# Varying a helical minibinder against MG385

The target was MG385, an uncharacterized protein from Mycoplasma genitalium.

Target sequence: MRKQFLIAYRGYSSIAPENTKLAFQAAQVFDFDGIWIDIQLTKDKQIVVTHKENFKVSNKNLNLNQINLVDLKKVNLASEFKLKVTSQQIQTLKEVLTQFIQPFKYLLIHIKDDKENNNSLLEQLNLLCKDFVLAKEKMILLSSNFHIIKLINETFKGFKTGFVIANKKALLVASRDELMRYCRFLVPNESFYHKNCKEIQNLGLPVILWVIKGLLRYQFYENDRFVKFQITAQIY

Starting binder: MSEKNREEKREEIKELIEAIEEQSAKLEKPMDEVKKELARAANEGGDTIAVFKKAKRIFLGFKPTFDNLVARLEKALRELA

A model of the two together, with the target as the first chain:
Amino acid sequence: MRKQFLIAYRGYSSIAPENTKLAFQAAQVFDFDGIWIDIQLTKDKQIVVTHKENFKVSNKNLNLNQINLVDLKKVNLASEFKLKVTSQQIQTLKEVLTQFIQPFKYLLIHIKDDKENNNSLLEQLNLLCKDFVLAKEKMILLSSNFHIIKLINETFKGFKTGFVIANKKALLVASRDELMRYCRFLVPNESFYHKNCKEIQNLGLPVILWVIKGLLRYQFYENDRFVKFQITAQIY
Amino acid sequence: MSEKNREEKREEIKELIEAIEEQSAKLEKPMDEVKKELARAANEGGDTIAVFKKAKRIFLGFKPTFDNLVARLEKALRELA
């Protein structure tokens, strides 16, 4: 068993479109331990797997919170990808969990901050997770919003969480004691961690590091005893 | 280690980095061809899993050379330090 787990960033996204079934299938073939997916809520309160907030629907650019699932399914996710694949649809989280919770050891679920809909998203996520016996074991719930991390602790008993950290301002929102209380992991982006590794390591939580680019950087972090997960778009 | 020996080691390190970059560049064309195959399979109801297995085989064919170059680079860096 490896000391570190290798996680595919939005799937095997170097070869297939991000947050698509193709990218998740590729991650499985390349023996990744898990996938990082982004979740958001549609107008009709469906949890969908996508990092995009705006979509062209009937020649209009609409925000995801203005689009019902049935119309969102008509959008081709791959049309802007270098691959020129013409038929990749947005998947619901239920569809992704149904297909991929069994084959992966970990599912890293990044909850996109939506100021008006955070409570609704967490309610729908909690309901959905009751249908999947493996959810508590395999899911790690991630957010860059520490208030969301606290809400997760109140509503998702027994689930692991990770606090996403893009910059030093993120570290000012919570004390070390609060981070230890509410988080299982710290989730710094790679460039921030590289510049601030001692400060982050001194917080005393294991690290999920995203996104690692290049063989030499991947190998460098293999020797970091604080890094439990490396998030990559391809194998190295 | 003499200064001449240190300069030879720095040149070795530079050459190893360039070799790693060259191998990465050699991988680009085969992977671009795999992406075209993937698009065809995905659009036409073909076997996308088989395409991904081909991609994996291509990468793993390059991996021994990558691992050798990286091991040599690590050794050279330790000796320079």

The 81-residue binder began with two helices against the target. On the first, K35, L38 and A39 covered a patch formed by target I15, L22 and L83, while N43 hydrogen-bonded to target T86. On the second, F52 nestled against a target helix, K56 formed a salt bridge with target D31, and F66, V70 and L73 lay over the target's L215 and L216 patch.

All structures and effects on binding here were computed by a structure prediction model, not measured. Each round altered the best design so far, called the reference.

## Round 1: K35M/T48L/F52W/V70T

In the reference, K35 touched target I15 and L83, T48 target L22, and V70 target L215 and L216. F52 sat among target I15, L22, Q25, A26 and V29. In this variant, the predicted interaction was greatly weakened, and no reliable pose emerged. Tryptophan may have been too bulky, but its effect was not isolated.

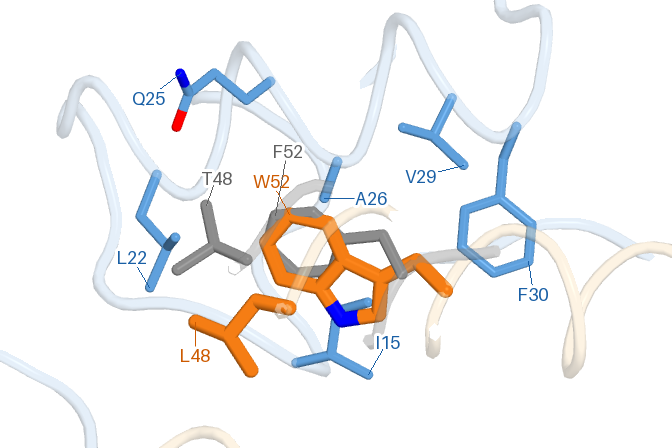
F52W and T48L near target I15, L22 and V29, with old side chains gray, new ones orange and target residues blue. Only one of the repeated predictions is pictured each time, with dashes for its possible hydrogen bonds; only those that persist from model to model count as bonds in the text.

## Round 2: F52I

This change alone replaced the ring in that largely nonpolar site with a branched side chain. Recognition of the target was predicted to deteriorate sharply. The binder could not be placed with confidence, suggesting that hydrophobicity without the ring's shape was insufficient.

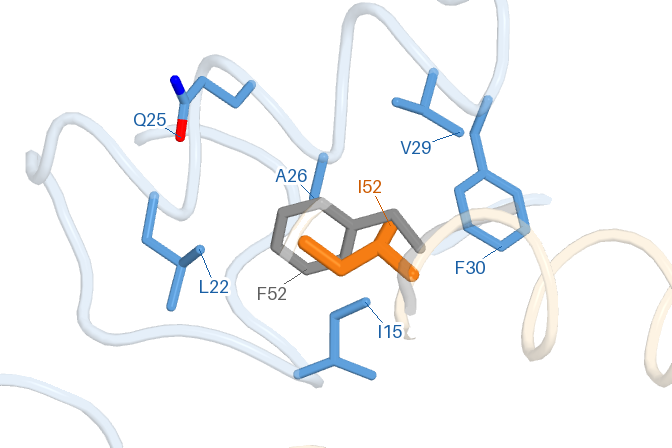
F52I among target I15, L22, Q25, A26, V29 and F30.

## Round 3: M31I/K35R/N43K/A81S

M31 grazed target I15, K35 rested on target I15 and L83, and N43 bonded to target T86; A81 had no steady partner. For this variant, modelled binding deteriorated severely. With no dependable pose, the cause remained unclear, though the loss of N43's hydrogen bonds was a candidate.

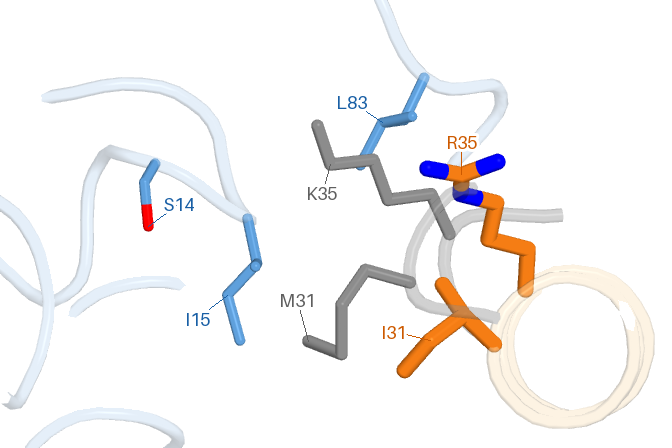
K35R and M31I near target S14, I15 and L83.

## Round 4: N43K

Here only N43 changed, exchanging the amide that bonded to target T86 for a long, charged side chain. Carrying N43K, the binder was impaired in predicted binding. K43 found no steady partner, and although binder A39 gained a backbone hydrogen bond to target K84, some packing on target I15, Q25 and V29 disappeared. The short amide probably suited this loop better.

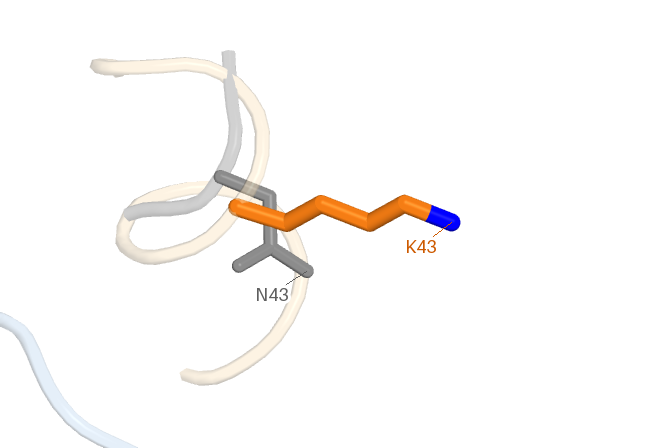
N43K, with the old binder laid onto the new pose.

## Round 5: M31I/N43W/T48Q/F59I

M31 had brushed target I15, N43 had bonded to target T86, T48 had met target L22, and F59 had covered target I235 and Y236. Against the reference, the variant lost heavily on predicted affinity. Its pose was too uncertain to show which change mattered.

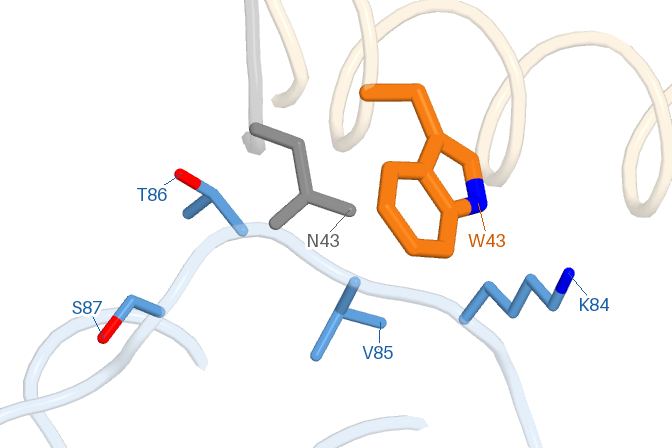
N43W beside target K84, V85, T86 and S87.

## Round 6: N43Y

An aromatic ring replaced the amide facing target T86. The computed effect was to weaken binding. Like lysine, tyrosine made no lasting contact, and the same packing was lost elsewhere. The similar response to such different side chains pointed to asparagine's missing hydrogen bonds.

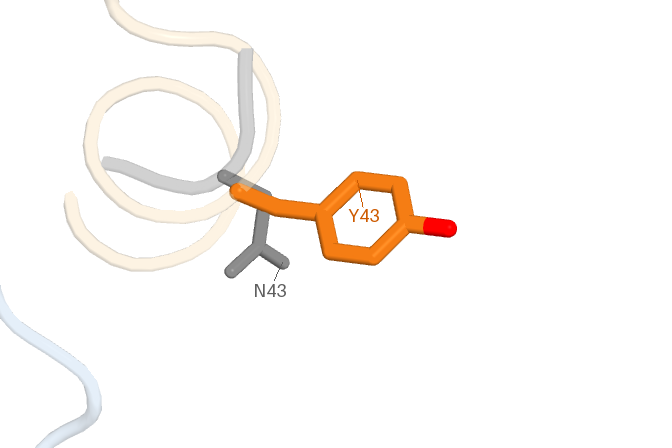
N43Y, with the old binder superimposed on the new pose.

## Round 7: L38N/N43Y/F52L/F66V

Alongside N43 and F52, this round changed L38, which lay against target I15 and L22, and F66, which touched target L215. The modelled interaction was much weakened, leaving no trustworthy pose. Reduced nonpolar surface plausibly added to the cost of N43Y.

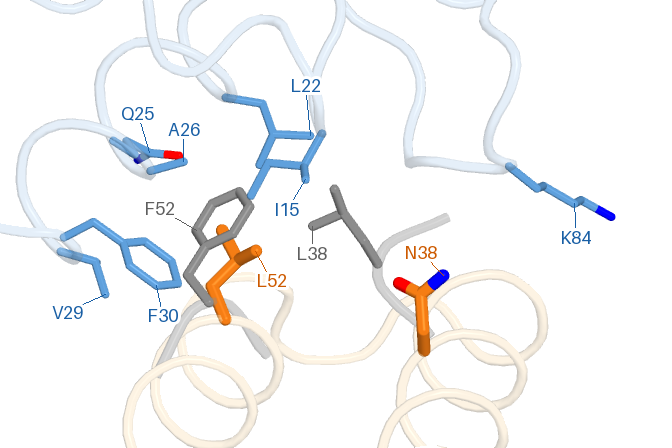
F52L and L38N near target I15, L22, V29 and F30.

## Round 8: K35L

Leucine replaced the lysine lying across target I15 and L83. Recognition was predicted to continue essentially unaltered, so the reference stayed. L35 only skimmed those residues, while contacts elsewhere shifted: binder A42 reached target L22, for example, and binder F59 left target Y236. Gains and losses may have cancelled.

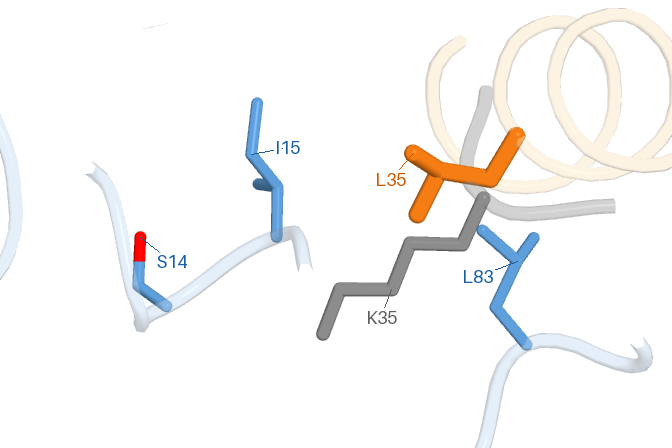
K35L beside target S14, I15 and L83.

## Round 9: F52D

A small acidic side chain replaced the ring between target I15, L22 and V29. Computed binding deteriorated drastically, with no credible pose. Aspartate probably left the site underfilled, and burying its charge would be costly.

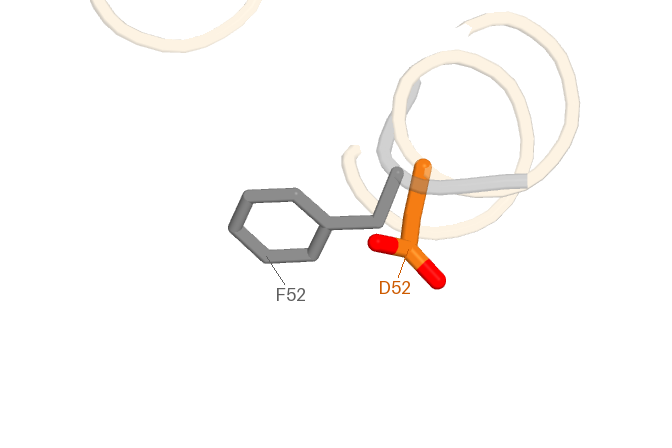
F52D, with the old binder overlaid on the new pose.

## Round 10: K4E/A39D/R40K/N43K

K4 and R40 had no steady target contacts, whereas A39 touched target L83 and N43 bonded to target T86. With these changes, the binder was severely impaired in predicted binding and could not be reliably positioned. N43K had been less harmful alone, so the other changes probably contributed in this background.

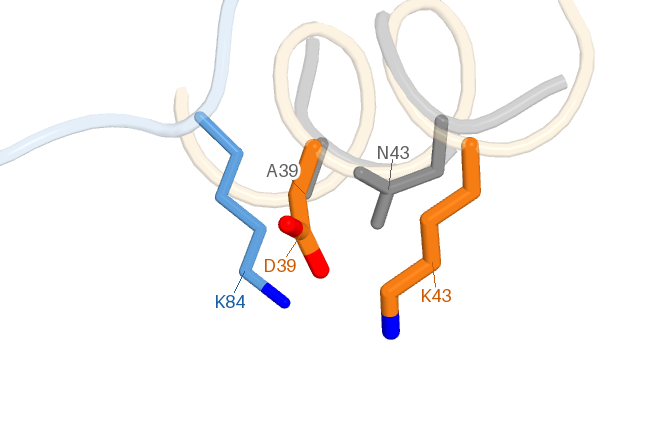
N43K and A39D near target K84, with the old binder laid onto the new pose.

## Round 11: S24E

S24, on the binder's first helix, had no regular contact with the target. The S24E variant won on predicted affinity and became the reference. E24 made no steady contact either, and binder F59 lost its packing on target Y236, so contacts did not explain the gain. Glutamate favors helices more than serine does and may have steadied the fold.

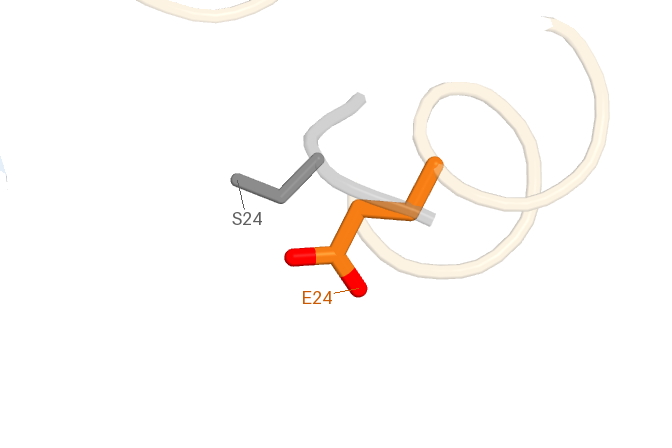
S24E on the binder.

## Round 12: A55G

In the new reference, A55 on the second helix only grazed target I15 and F30. Removing its methyl group strengthened modelled binding, and A55G was carried forward with S24E.

G55 just brushed target F30. Elsewhere, binder I20 now packed against target L215 and L216, and binder E24 hydrogen-bonded to the backbone of target L215. Binder T48 lost a hydrogen bond to target Q25, and V70 left target L216. The smaller residue may have let the binder settle with its first helix closer to the target.

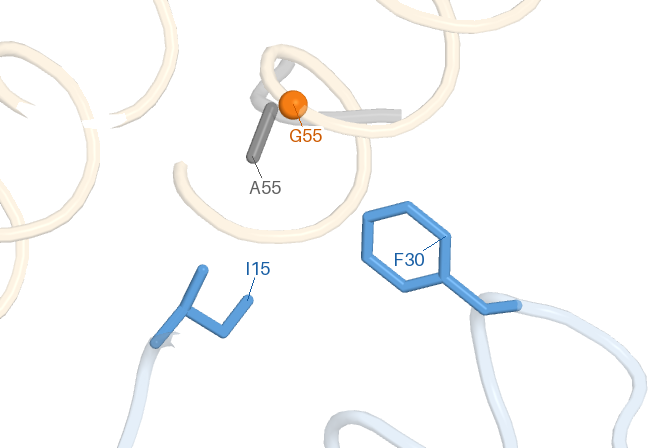
A55G beside target I15 and F30.

## Round 13: L77Q

L77, near the end of the binder's second helix, had no steady target partner. In the L77Q variant, the predicted interaction was roughly preserved, and the change was not kept. Q77 lightly touched target Q219, and binder E21 and E24 gained packing around target L215, apparently to little effect.

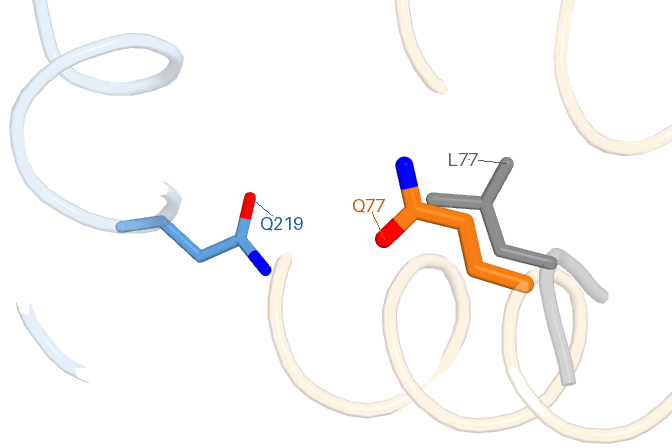
L77Q beside target Q219.

## Round 14: K29R/K35R/A39D/N43K

K29 made no regular contact, K35 touched target I15, A39 now met target V85, and N43 bonded to target T86. Recognition was expected to remain about the same, and the reference stood.

R35 kept target I15 and hydrogen-bonded to the backbone of target S14, while D39 and K43 rested on target L83 and V85, respectively. These contacts may have offset the loss of asparagine, or the S24E/A55G background may have been more forgiving.

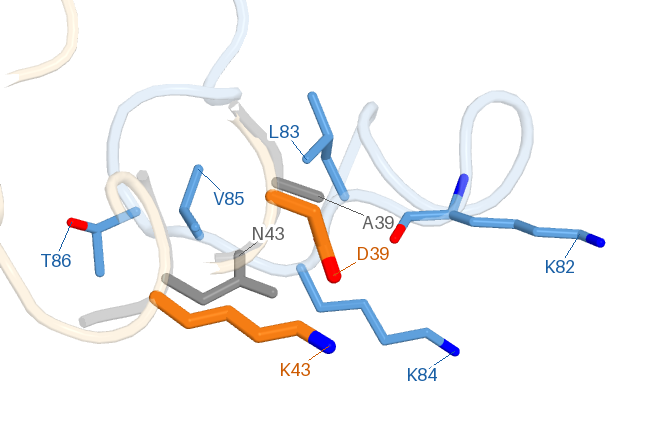
N43K and A39D along target K82 to T86.

## Round 15: M31V/K35R/N43K/F66L

The same K35 and N43 changes were combined with changes at M31, which skimmed target I15 and F30, and F66, which covered target L215. Predicted binding deteriorated greatly.

R35 again bonded to target S14 but also approached the like-charged target K82, and K43 bonded to target T86 only through its own backbone. V31 grazed target I15 and L66 still met target L215, but binder I20 lost that leucine. Charge repulsion or the smaller hydrophobic side chains could have been responsible.

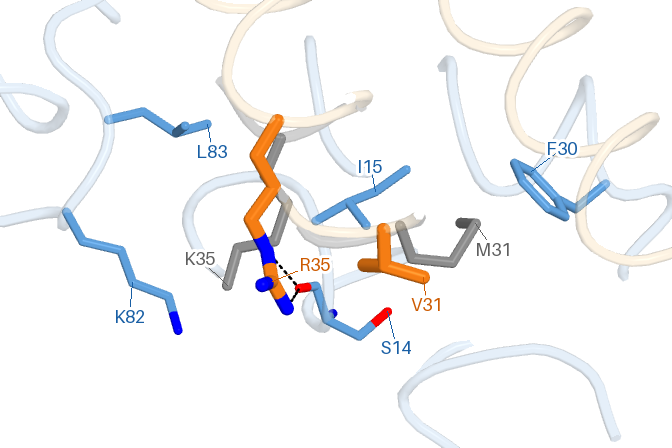
K35R and M31V near target S14, I15, F30, K82 and L83.

## Round 16: I17Q/E21L/K35R/F59Y

I17 rested on target L216, which E21 only brushed; K35 touched target I15, and F59 met target I235 and Y236. Carrying these changes, the binder was slightly improved in predicted binding and became the reference.

Q17 and L21 both packed against target L216. R35 and Y59 hydrogen-bonded to the backbones of target S14 and Y236, respectively, although binder E74 now lay near the like-charged target E222. Better nonpolar coverage and the new bonds may have helped, but no single change could be credited.

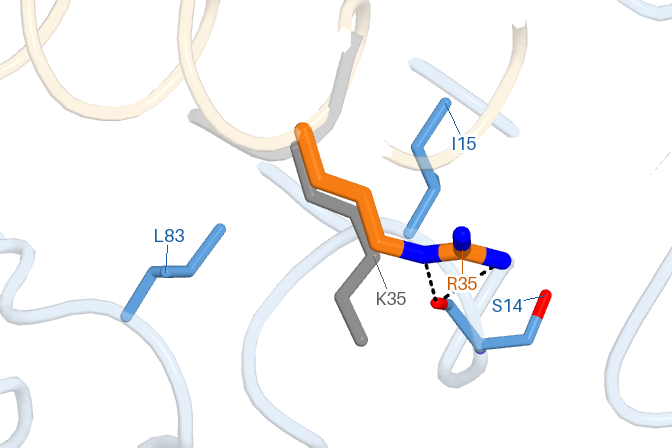
K35R beside target S14, I15 and L83.

## What the predictions favored

The best design carried I17Q/E21L/S24E/K35R/A55G/F59Y and ranked far above the start in predicted binding, with a confidently modelled interface.

Final binder: MSEKNREEKREEIKELQEAILEQEAKLEKPMDEVRKELARAANEGGDTIAVFKKGKRIYLGFKPTFDNLVARLEKALRELA

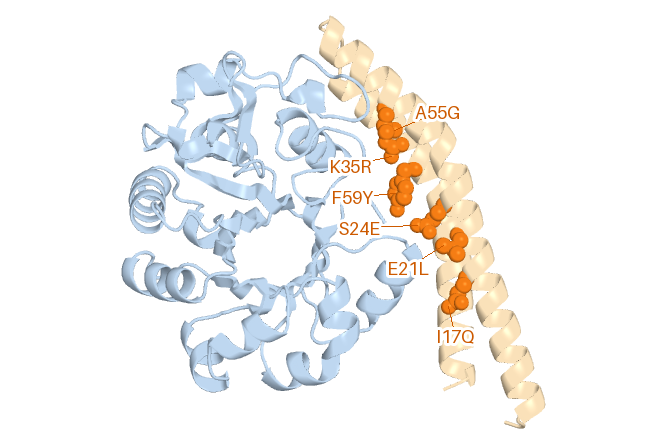
The final complex, with the target pale blue, the binder pale orange and side chains that differ from the start as orange spheres.

The predictions favored a nonpolar core built around binder F52, flanked by L38, T48 and I49, over target I15, L22 and V29. Binder I20, L21, F66 and V70 covered a second patch at target L215 and L216. Glutamate at binder position 24 and glycine at 55 each helped as single changes, made in that order.

Around these patches, the favored binder offered polar partners: N43 for target T86, K56 for target D31 and, less certainly, R35 and Y59 for the target backbone. The predictions argued against replacing F52 with an aliphatic or charged residue, and against long or bulky side chains at 43, although lysine was tolerated in one combination. More tentatively, they discouraged positive charge close to target K82.